# Swapping side chains on a minibinder for a pyrophosphokinase

Our target was 2-amino-4-hydroxy-6-hydroxymethyldihydropteridine pyrophosphokinase from Marinilabiliaceae.

Target sequence: MLNRIIISIGSNIDAHTHIDAAINLLAKHMQVEKMAPRLVTAPIGGIPQPDFVNTAVSGTTYESFNELNKNLKQIENQMGRDRSRPKFGPREIDLDILEWNDKIVDDDFTERDFLQKIYIHLKNK

Starting minibinder: SRYDGFSEEELVLLMKLLAENPNIPIESIVRVAASKGNRRHLQEFIDANPERFKDEEEAAAALERAR

The two are predicted to dock like this:
């Protein structure tokens, strides 16, 4: 079954390089149709760390929601994400399903202006 | 404010996109409308989606926030 998706992508460790690599790995799991601009954002929480670069890709996948989530976590692990770090600490890559078949499924969407900006950009023709 | 980096056109589009998502709490749509005085667009949303408000008092309170 073909699913329409938006994947949010964030990084604050060698951000542009990691984002490029993540998009290449995502292409094994989805057909990438559009890319949002890359936005620089302040880190959430109080931990001193570099600013994040955030973007997203939209497109399609034949994977189920659970299969896609599992593969996103696998990409994060493959790219060196250390899950023992603080929840809001530095990340080589963050990958999340933002939208699944026209439904926003990211719990942080309404609180993150950069996600809303990215979403507008991907939905605008 | 949170929406200082958005143009008026972007905020109008965001409101429409949020309205199409039943998962989005009404408070988020009101917050976008309250930024930069988008009261007219909030009124249009209320008129098209009366069922998303508990009652007329909730809708009136939302319009006051967009003033």
């Amino acid at each position: 079954m073909l699913n329409r998706i938006i994947i949010s992508i964030g990084s604050n460790i060698d951000a542009h390089t990691h984002i490029d690599a993540a998009i290449n790995l995502l292409a094994k799991h989805m057909q990438v149709e559009k890319m949002a601009p890359r936005l620089v954002t302040a880190p959430i929480g109080g931990i001193p760390q570099p600013d994040f670069v955030n973007t997203a890709v939209s497109g399609t996948t034949y994977e189920s929601f659970n299969e896609l989530n599992k593969n996103l976590k696998q990409i994060e692990n493959q790219m060196g994400r250390d899950r023992s770090r603080p929840k809001f600490g530095p990340r080589e890559i963050d990958l999340d399903i933002l939208e699944w078949n026209d439904k926003i499924v990211d719990d942080d969407f309404t609180e993150r202006d950069f996600l809303q900006k990215i979403y507008i950009h991907l939905k605008n023709k | 404010s949170r929406y200082d980096g958005f143009s008026e056109e972007e905020l109008v589009l965001l409101m429409k996109l949020l309205a199409e998502n039943p998962n989005i709490p009404i408070e988020s749509i009101v917050r976008v409308a309250a930024s930069k005085g988008n009261r007219r667009h909030l009124q249009e949303f209320i008129d098209a989606n009366p069922e998303r408000f508990k009652d007329e008092e909730e809708a009136a309170a939302a319009l006051e926030r967009a003033r």

Every structure here was computed, and every binding outcome was inferred from those structures rather than measured.

## 1. E20K

We began with E20K, a charge reversal in the binder's first helix, where Glu20 had no lasting contact with the target. With this swap, predicted binding appeared unaffected. Lys20 found no partner either, which probably made the charge unimportant. The starting design remained the running best.

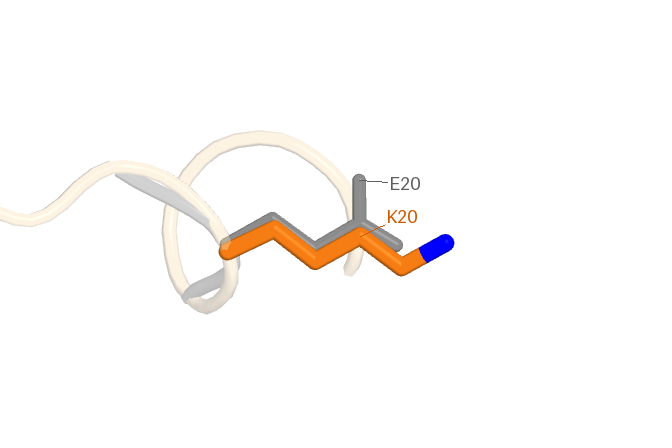
E20K, with no target residue near enough to draw; close-ups show old side chains in gray, new ones in orange and target residues in blue. These views use one predicted model apiece and draw its polar contacts as dashes; the text follows the consensus of the predictions, so the two can differ.

## 2. R2Y, L13P, L14Y

The binder's loop residue Arg2 hydrogen-bonded to the target's Thr110 backbone and paired with its Glu111. In the first helix, Leu13 lay against target Ile120 and Asn124, and Leu14 against Gln116 and Ile120. This mutant was a large predicted regression from the running best. No reliable complex emerged. Proline disrupts helices, making Pro13 a suspect, though the other swaps could have contributed.

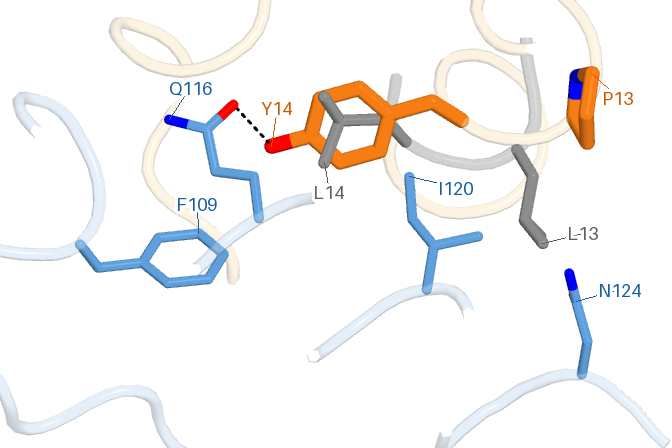
L14Y and L13P beside target Phe109, Gln116, Ile120 and Asn124.

## 3. L14V, N21T, R31G

Besides Leu14, this mutant changed the binder's loop residue Asn21, hydrogen-bonded to the target's Ile104 backbone, and second-helix Arg31, paired with target Glu111. The modelled hold on the target loosened sharply. The binder could not be placed with confidence, perhaps because shorter side chains gave up packing and a salt bridge together.

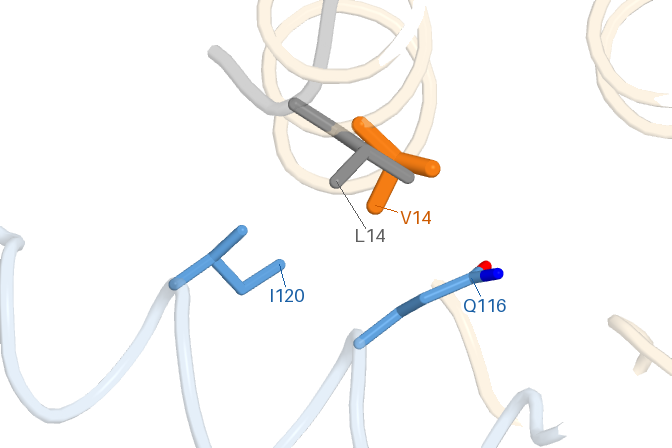
L14V beside target Gln116 and Ile120.

## 4. D4L

Asp4, in the binder's opening loop, had no stable partner. With D4L, predicted affinity improved over the running best. Leu4 settled against target Asp113 and Phe114, plausibly replacing an acid near another acid with useful hydrophobic packing. The binder's Arg2 and Tyr3 lost their polar contacts, but its Val32 reached target Thr110, and its Lys36 engaged Asp113 and Gln116. We carried D4L forward.

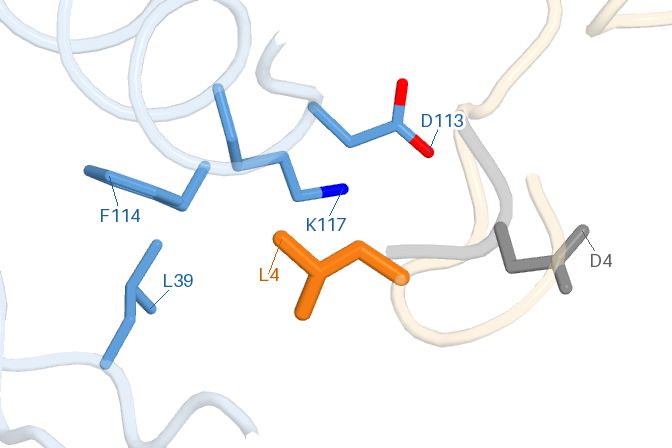
D4L with target Leu39, Asp113, Phe114 and Lys117, the old binder overlaid on the new pose.

## 5. V32I

Val32, in the binder's second helix, rested on target Thr110. Against the running best, V32I likely tied on binding. Ile32 touched the same threonine, while binder Leu14 lost target Gln116 and binder Leu18 lost Phe109. The extra carbon apparently offered little, and we kept valine.

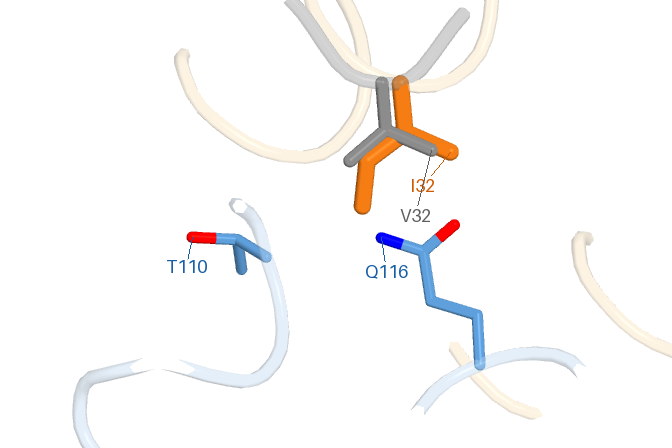
V32I beside target Thr110 and Gln116.

## 6. A19G, N21Q, V32I

Now V32I came with swaps at the binder's Ala19, a first-helix residue without target contacts, and Asn21, which touched target Ile104. This mutant was probably a stronger binder than the running best.

Gln21 hydrogen-bonded to the target's Asp102 and Ile104 backbones and to Tyr119, and lay along Lys103 and Ile104. Gly19 made no contact, and Ile32 added target Gln116. Since V32I alone had tied, glutamine's longer reach was the likeliest explanation, although it was never tested alone. All three swaps entered the running best.

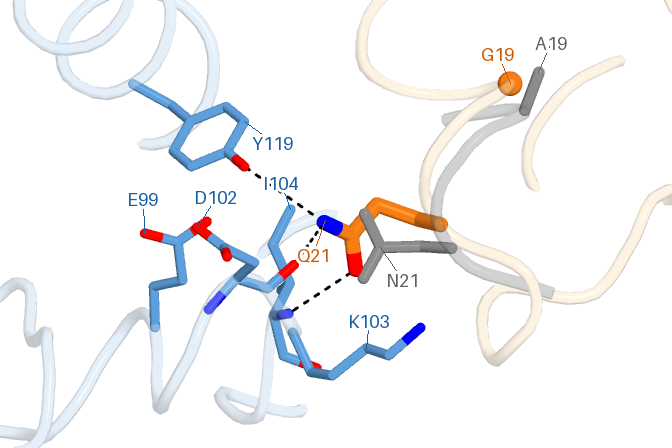
N21Q and A19G with target Glu99, Asp102, Lys103, Ile104 and Tyr119.

## 7. F6Y, L13V, L14M

The binder's loop residue Phe6 covered target Asp113, Gln116, Lys117 and Ile120, and Leu13 and Leu14 also met Ile120. With these swaps, predicted binding appeared greatly diminished.

Tyr6 hydrogen-bonded to target Gln116 but left Asp113, and binder Lys36 lost its own bond to Gln116. Val13 kept the old partners, and Met14 added target Phe109. Those modest changes did not explain so large a drop.

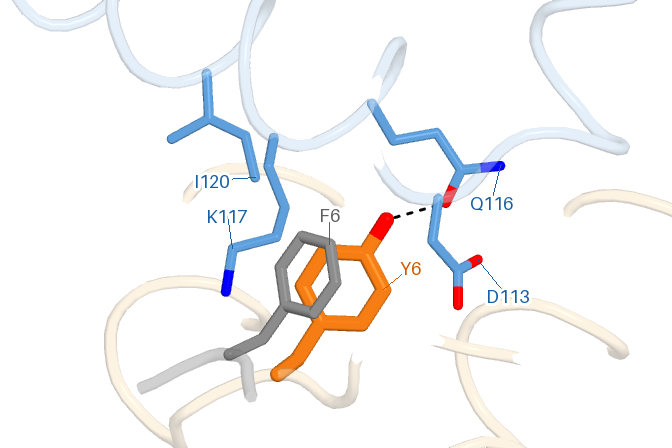
F6Y beside target Asp113, Gln116, Lys117 and Ile120.

## 8. G5D, L13E, Q21N

The backbone of binder Gly5, in the opening loop, hydrogen-bonded to target Lys117. Leu13 touched the target's Ile120 and Asn124, and Gln21 linked its Asp102–Ile104 loop to Tyr119. The prediction was a regression from the running best.

Asp5 preserved the backbone bond. Glu13, however, lost target Asn124 and put a charge beside Ile120, while Asn21 lost Tyr119, Lys103 and the bond to Ile104. Either could have accounted for the decline.

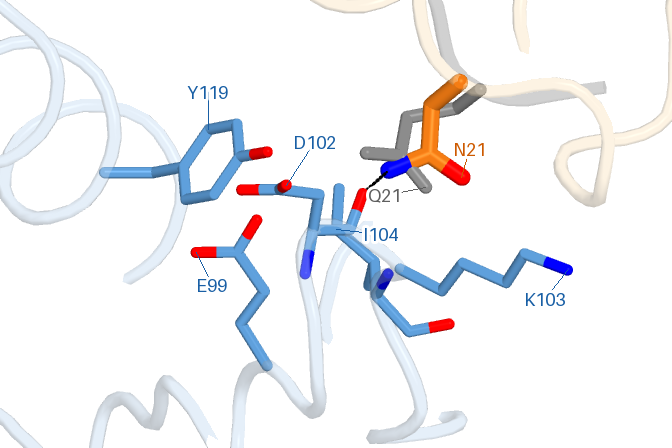
Q21N with target Glu99, Asp102, Lys103, Ile104 and Tyr119.

## 9. L4D, L13E, Q21N

Here the same swaps at Leu13 and Gln21 accompanied one at binder Leu4, which sat on target Asp113 and Phe114. The computed hold on the target loosened. Asp4 traded that packing for a salt bridge to target Lys117, Glu13 touched only Ile120, and Asn21 only Ile104. The new ion pair apparently could not offset the lost packing and hydrogen bonds.

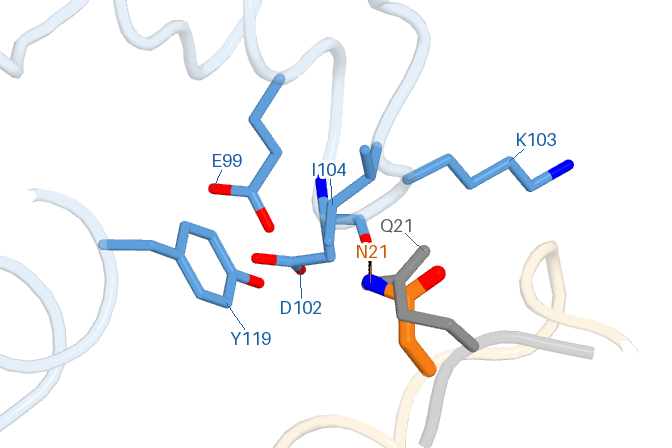
Q21N in this mutant, with target Glu99, Asp102, Lys103, Ile104 and Tyr119.

## 10. F6L, E10P, L14K

The binder's Glu10, in the first helix, formed a salt bridge with target Lys117, and like Phe6 and Leu14 it touched Ile120. Predicted affinity declined steeply from the running best. There was no trustworthy pose to inspect. Losing a ring, putting proline in a helix and placing a charge against isoleucine were all plausible causes.

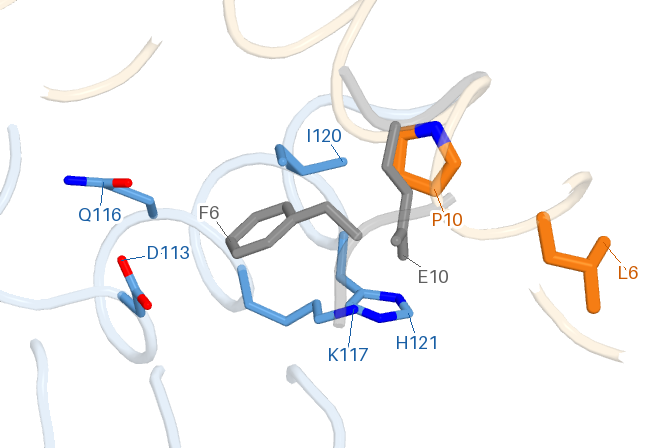
F6L and E10P with target Asp113, Gln116, Lys117, Ile120 and His121, the mutant overlaid on the earlier pose.

## 11. S1I, F6Q, E10W

The binder's Ser1 only grazed target Val40, Thr41 and Ala42, whereas Phe6 and Glu10 both pressed on Lys117 and Ile120. Against the running best, this mutant likely lost on binding by a wide margin.

Neither Ile1 nor Gln6 held a contact, and Trp10 kept the packing without the salt bridge. Binder Leu4 and Gly5 also let go, suggesting that the Phe6 ring had helped anchor the opening loop.

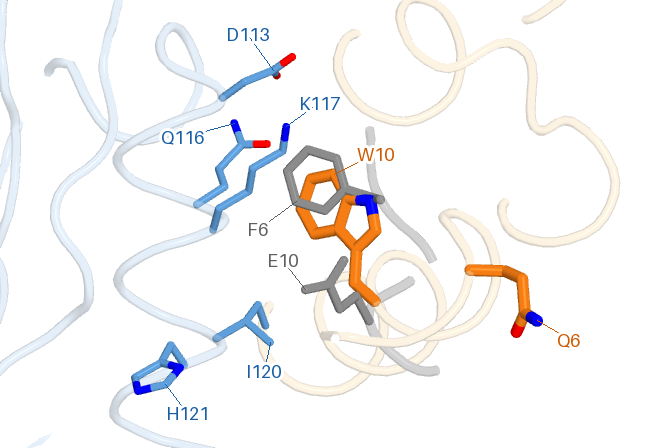
E10W and F6Q with target Asp113, Gln116, Lys117, Ile120 and His121.

## 12. L4V, F6R, E10D

The binder's Leu4, Phe6 and Glu10 together lined the target helix from Asp113 to Ile120. Versus the running best, this mutant was probably a much weaker binder.

Val4 and Arg6 had no lasting partners, and Asp10 touched target Ile120 but missed Lys117. Binder Gly5 and Lys36 lost hydrogen bonds too. Shorter side chains may have lacked the reach, and arginine was perhaps unwelcome near target Lys117.

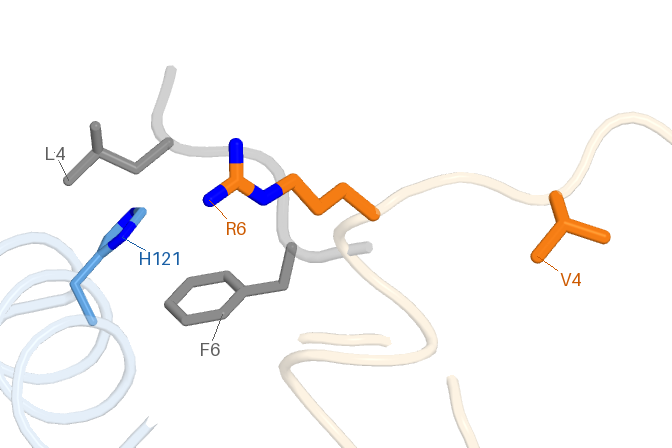
F6R and L4V with target His121, the old binder overlaid on the new pose.

## 13. L13Y, A66V

Binder Leu13 lay on target Ile120 and Asn124, while Ala66, in the binder's tail, had no target contact. With these swaps, predicted binding appeared greatly enhanced.

Tyr13 kept both partners, extended onto target Lys123 and hydrogen-bonded to its backbone. Binder Asn23 also reached Lys103. Val66 touched nothing on the target, so the broad ring was the likelier cause, though it was not isolated. Both swaps joined the running best.

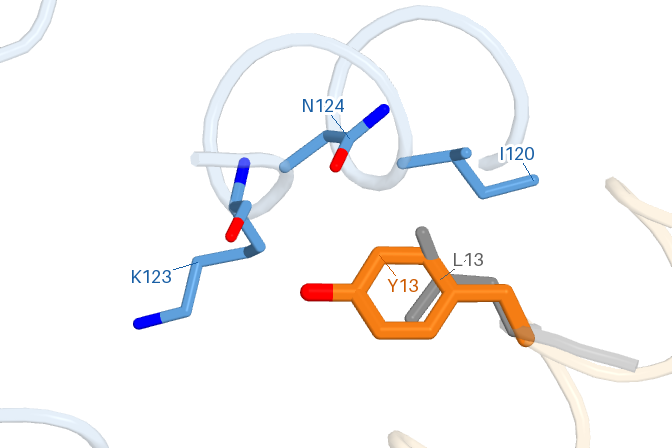
L13Y beside target Ile120, Lys123 and Asn124.

## 14. R2K, Y13F

By now binder Arg2 merely brushed target Val40 and Ala42, and Tyr13 had its hydrogen bond to the Lys123 backbone. The prediction showed essentially no change from the running best. Lys2 made no contact, and Phe13 lost the bond but still covered target Ile120, Lys123 and Asn124. That suggested the ring mattered more than its hydroxyl. We kept Arg2 and Tyr13.

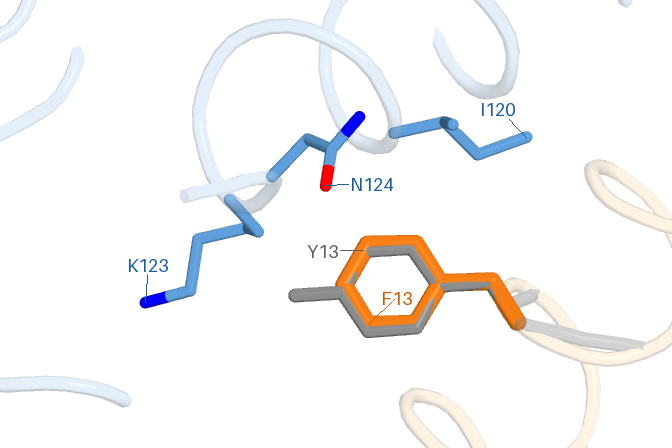
Y13F beside target Ile120, Lys123 and Asn124.

## 15. E10M, Q21E, I24M

Binder Glu10 paired with target Lys117, Gln21 bonded to the Asp102 and Ile104 backbones, and loop residue Ile24 rested on Phe109 and Thr110. The modelled hold loosened drastically. No dependable pose resulted, but methionine cannot form a salt bridge, and glutamate lacks the amide hydrogens that glutamine can offer to backbone carbonyls.

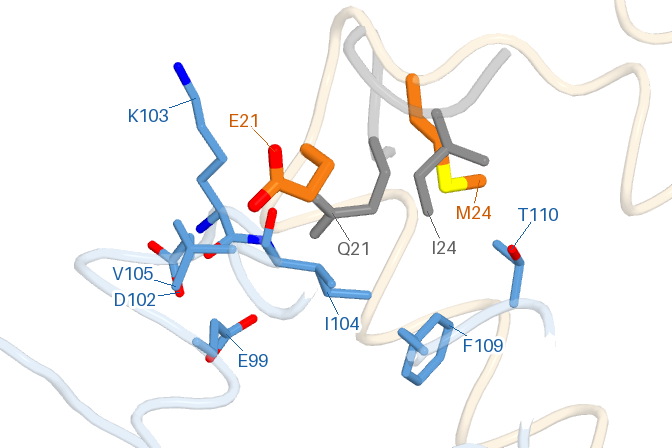
Q21E and I24M with target Glu99, Asp102 to Val105, Phe109 and Thr110, the mutant overlaid on the earlier pose.

## 16. Q21F, I24H

These swaps put rings in the binder's middle loop, replacing Gln21, with its hydrogen bonds, and Ile24, on target Phe109 and Thr110. Predicted affinity fell far below the running best.

Phe21 lay on target Ile104, Phe109 and Thr110 without hydrogen bonds, and His24 kept only Thr110. The binder shifted, and its Tyr13 left target Lys123 and Asn124. New packing apparently could not replace the polar anchor.

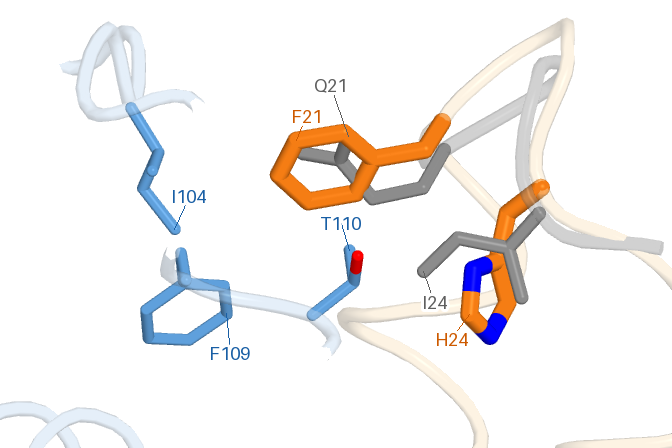
Q21F and I24H with target Ile104, Phe109 and Thr110, the old binder overlaid on the new pose.

## 17. L4D, G5S

Binder Leu4 touched target Phe114, and the Gly5 backbone bonded to Lys117. Against the running best, this mutant likely lost on binding.

Ser5 kept the bond, but Asp4 had no partner. Binder Arg2 returned to target Thr110 and Glu111, while binder Ile24, Ile32 and Lys36 lost contacts with Phe109, Thr110 and Asp113, respectively. This looked like a partial undoing of D4L, though serine may have contributed.

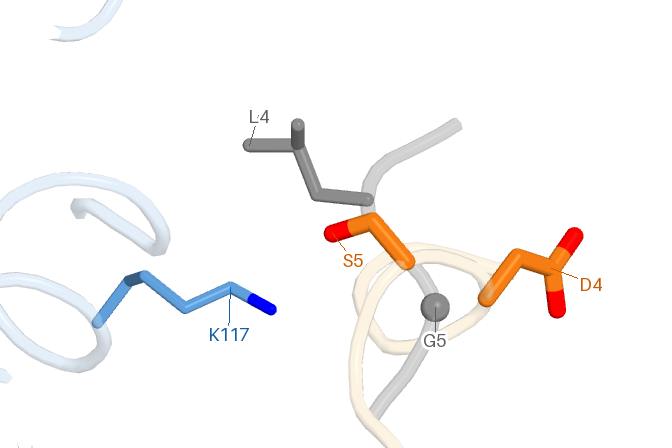
L4D and G5S with target Lys117, the old binder overlaid on the new pose.

## What this target wants

The overall best was mutant 13, carrying D4L, L13Y, A19G, N21Q, V32I and A66V, and it was predicted to bind far better than the start.

Final sequence: SRYLGFSEEELVYLMKLLGEQPNIPIESIVRIAASKGNRRHLQEFIDANPERFKDEEEAAAALERVR

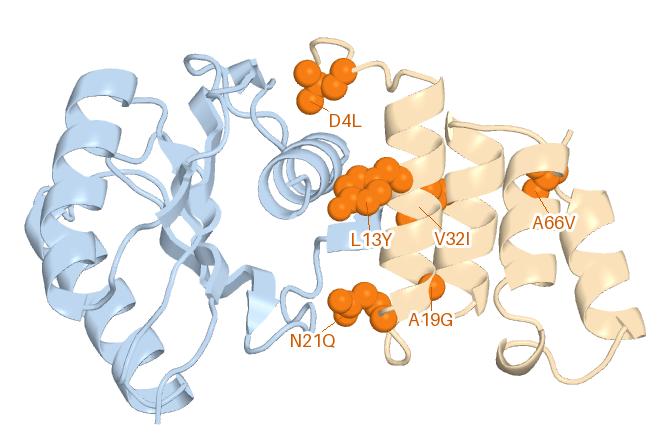
The final complex, with the target pale blue, the binder pale orange and side chains that differ from the start as orange spheres.

The predictions favored hydrophobic cover along the target helix running from Asp113 to Lys123. That meant binder Leu4 on target Phe114, Phe6 and Leu14 around Gln116 and Ile120, Leu17 on Tyr119, and an aromatic ring at position 13 reaching Lys123.

They also favored polar side chains with enough reach: binder Gln21 for the target's Asp102–Ile104 backbone, Glu10 for Lys117, Arg31 for Glu111 and Lys36 for Asp113. Binder Ile24 covered target Phe109 and Thr110, and either valine or isoleucine served at position 32.

The models disfavored mutants with acids at binder positions 4 or 13, prolines in the first helix, or replacements for Phe6, Glu10, Leu14, Gln21 or Ile24. Most of those swaps came in groups, so their individual costs remained uncertain.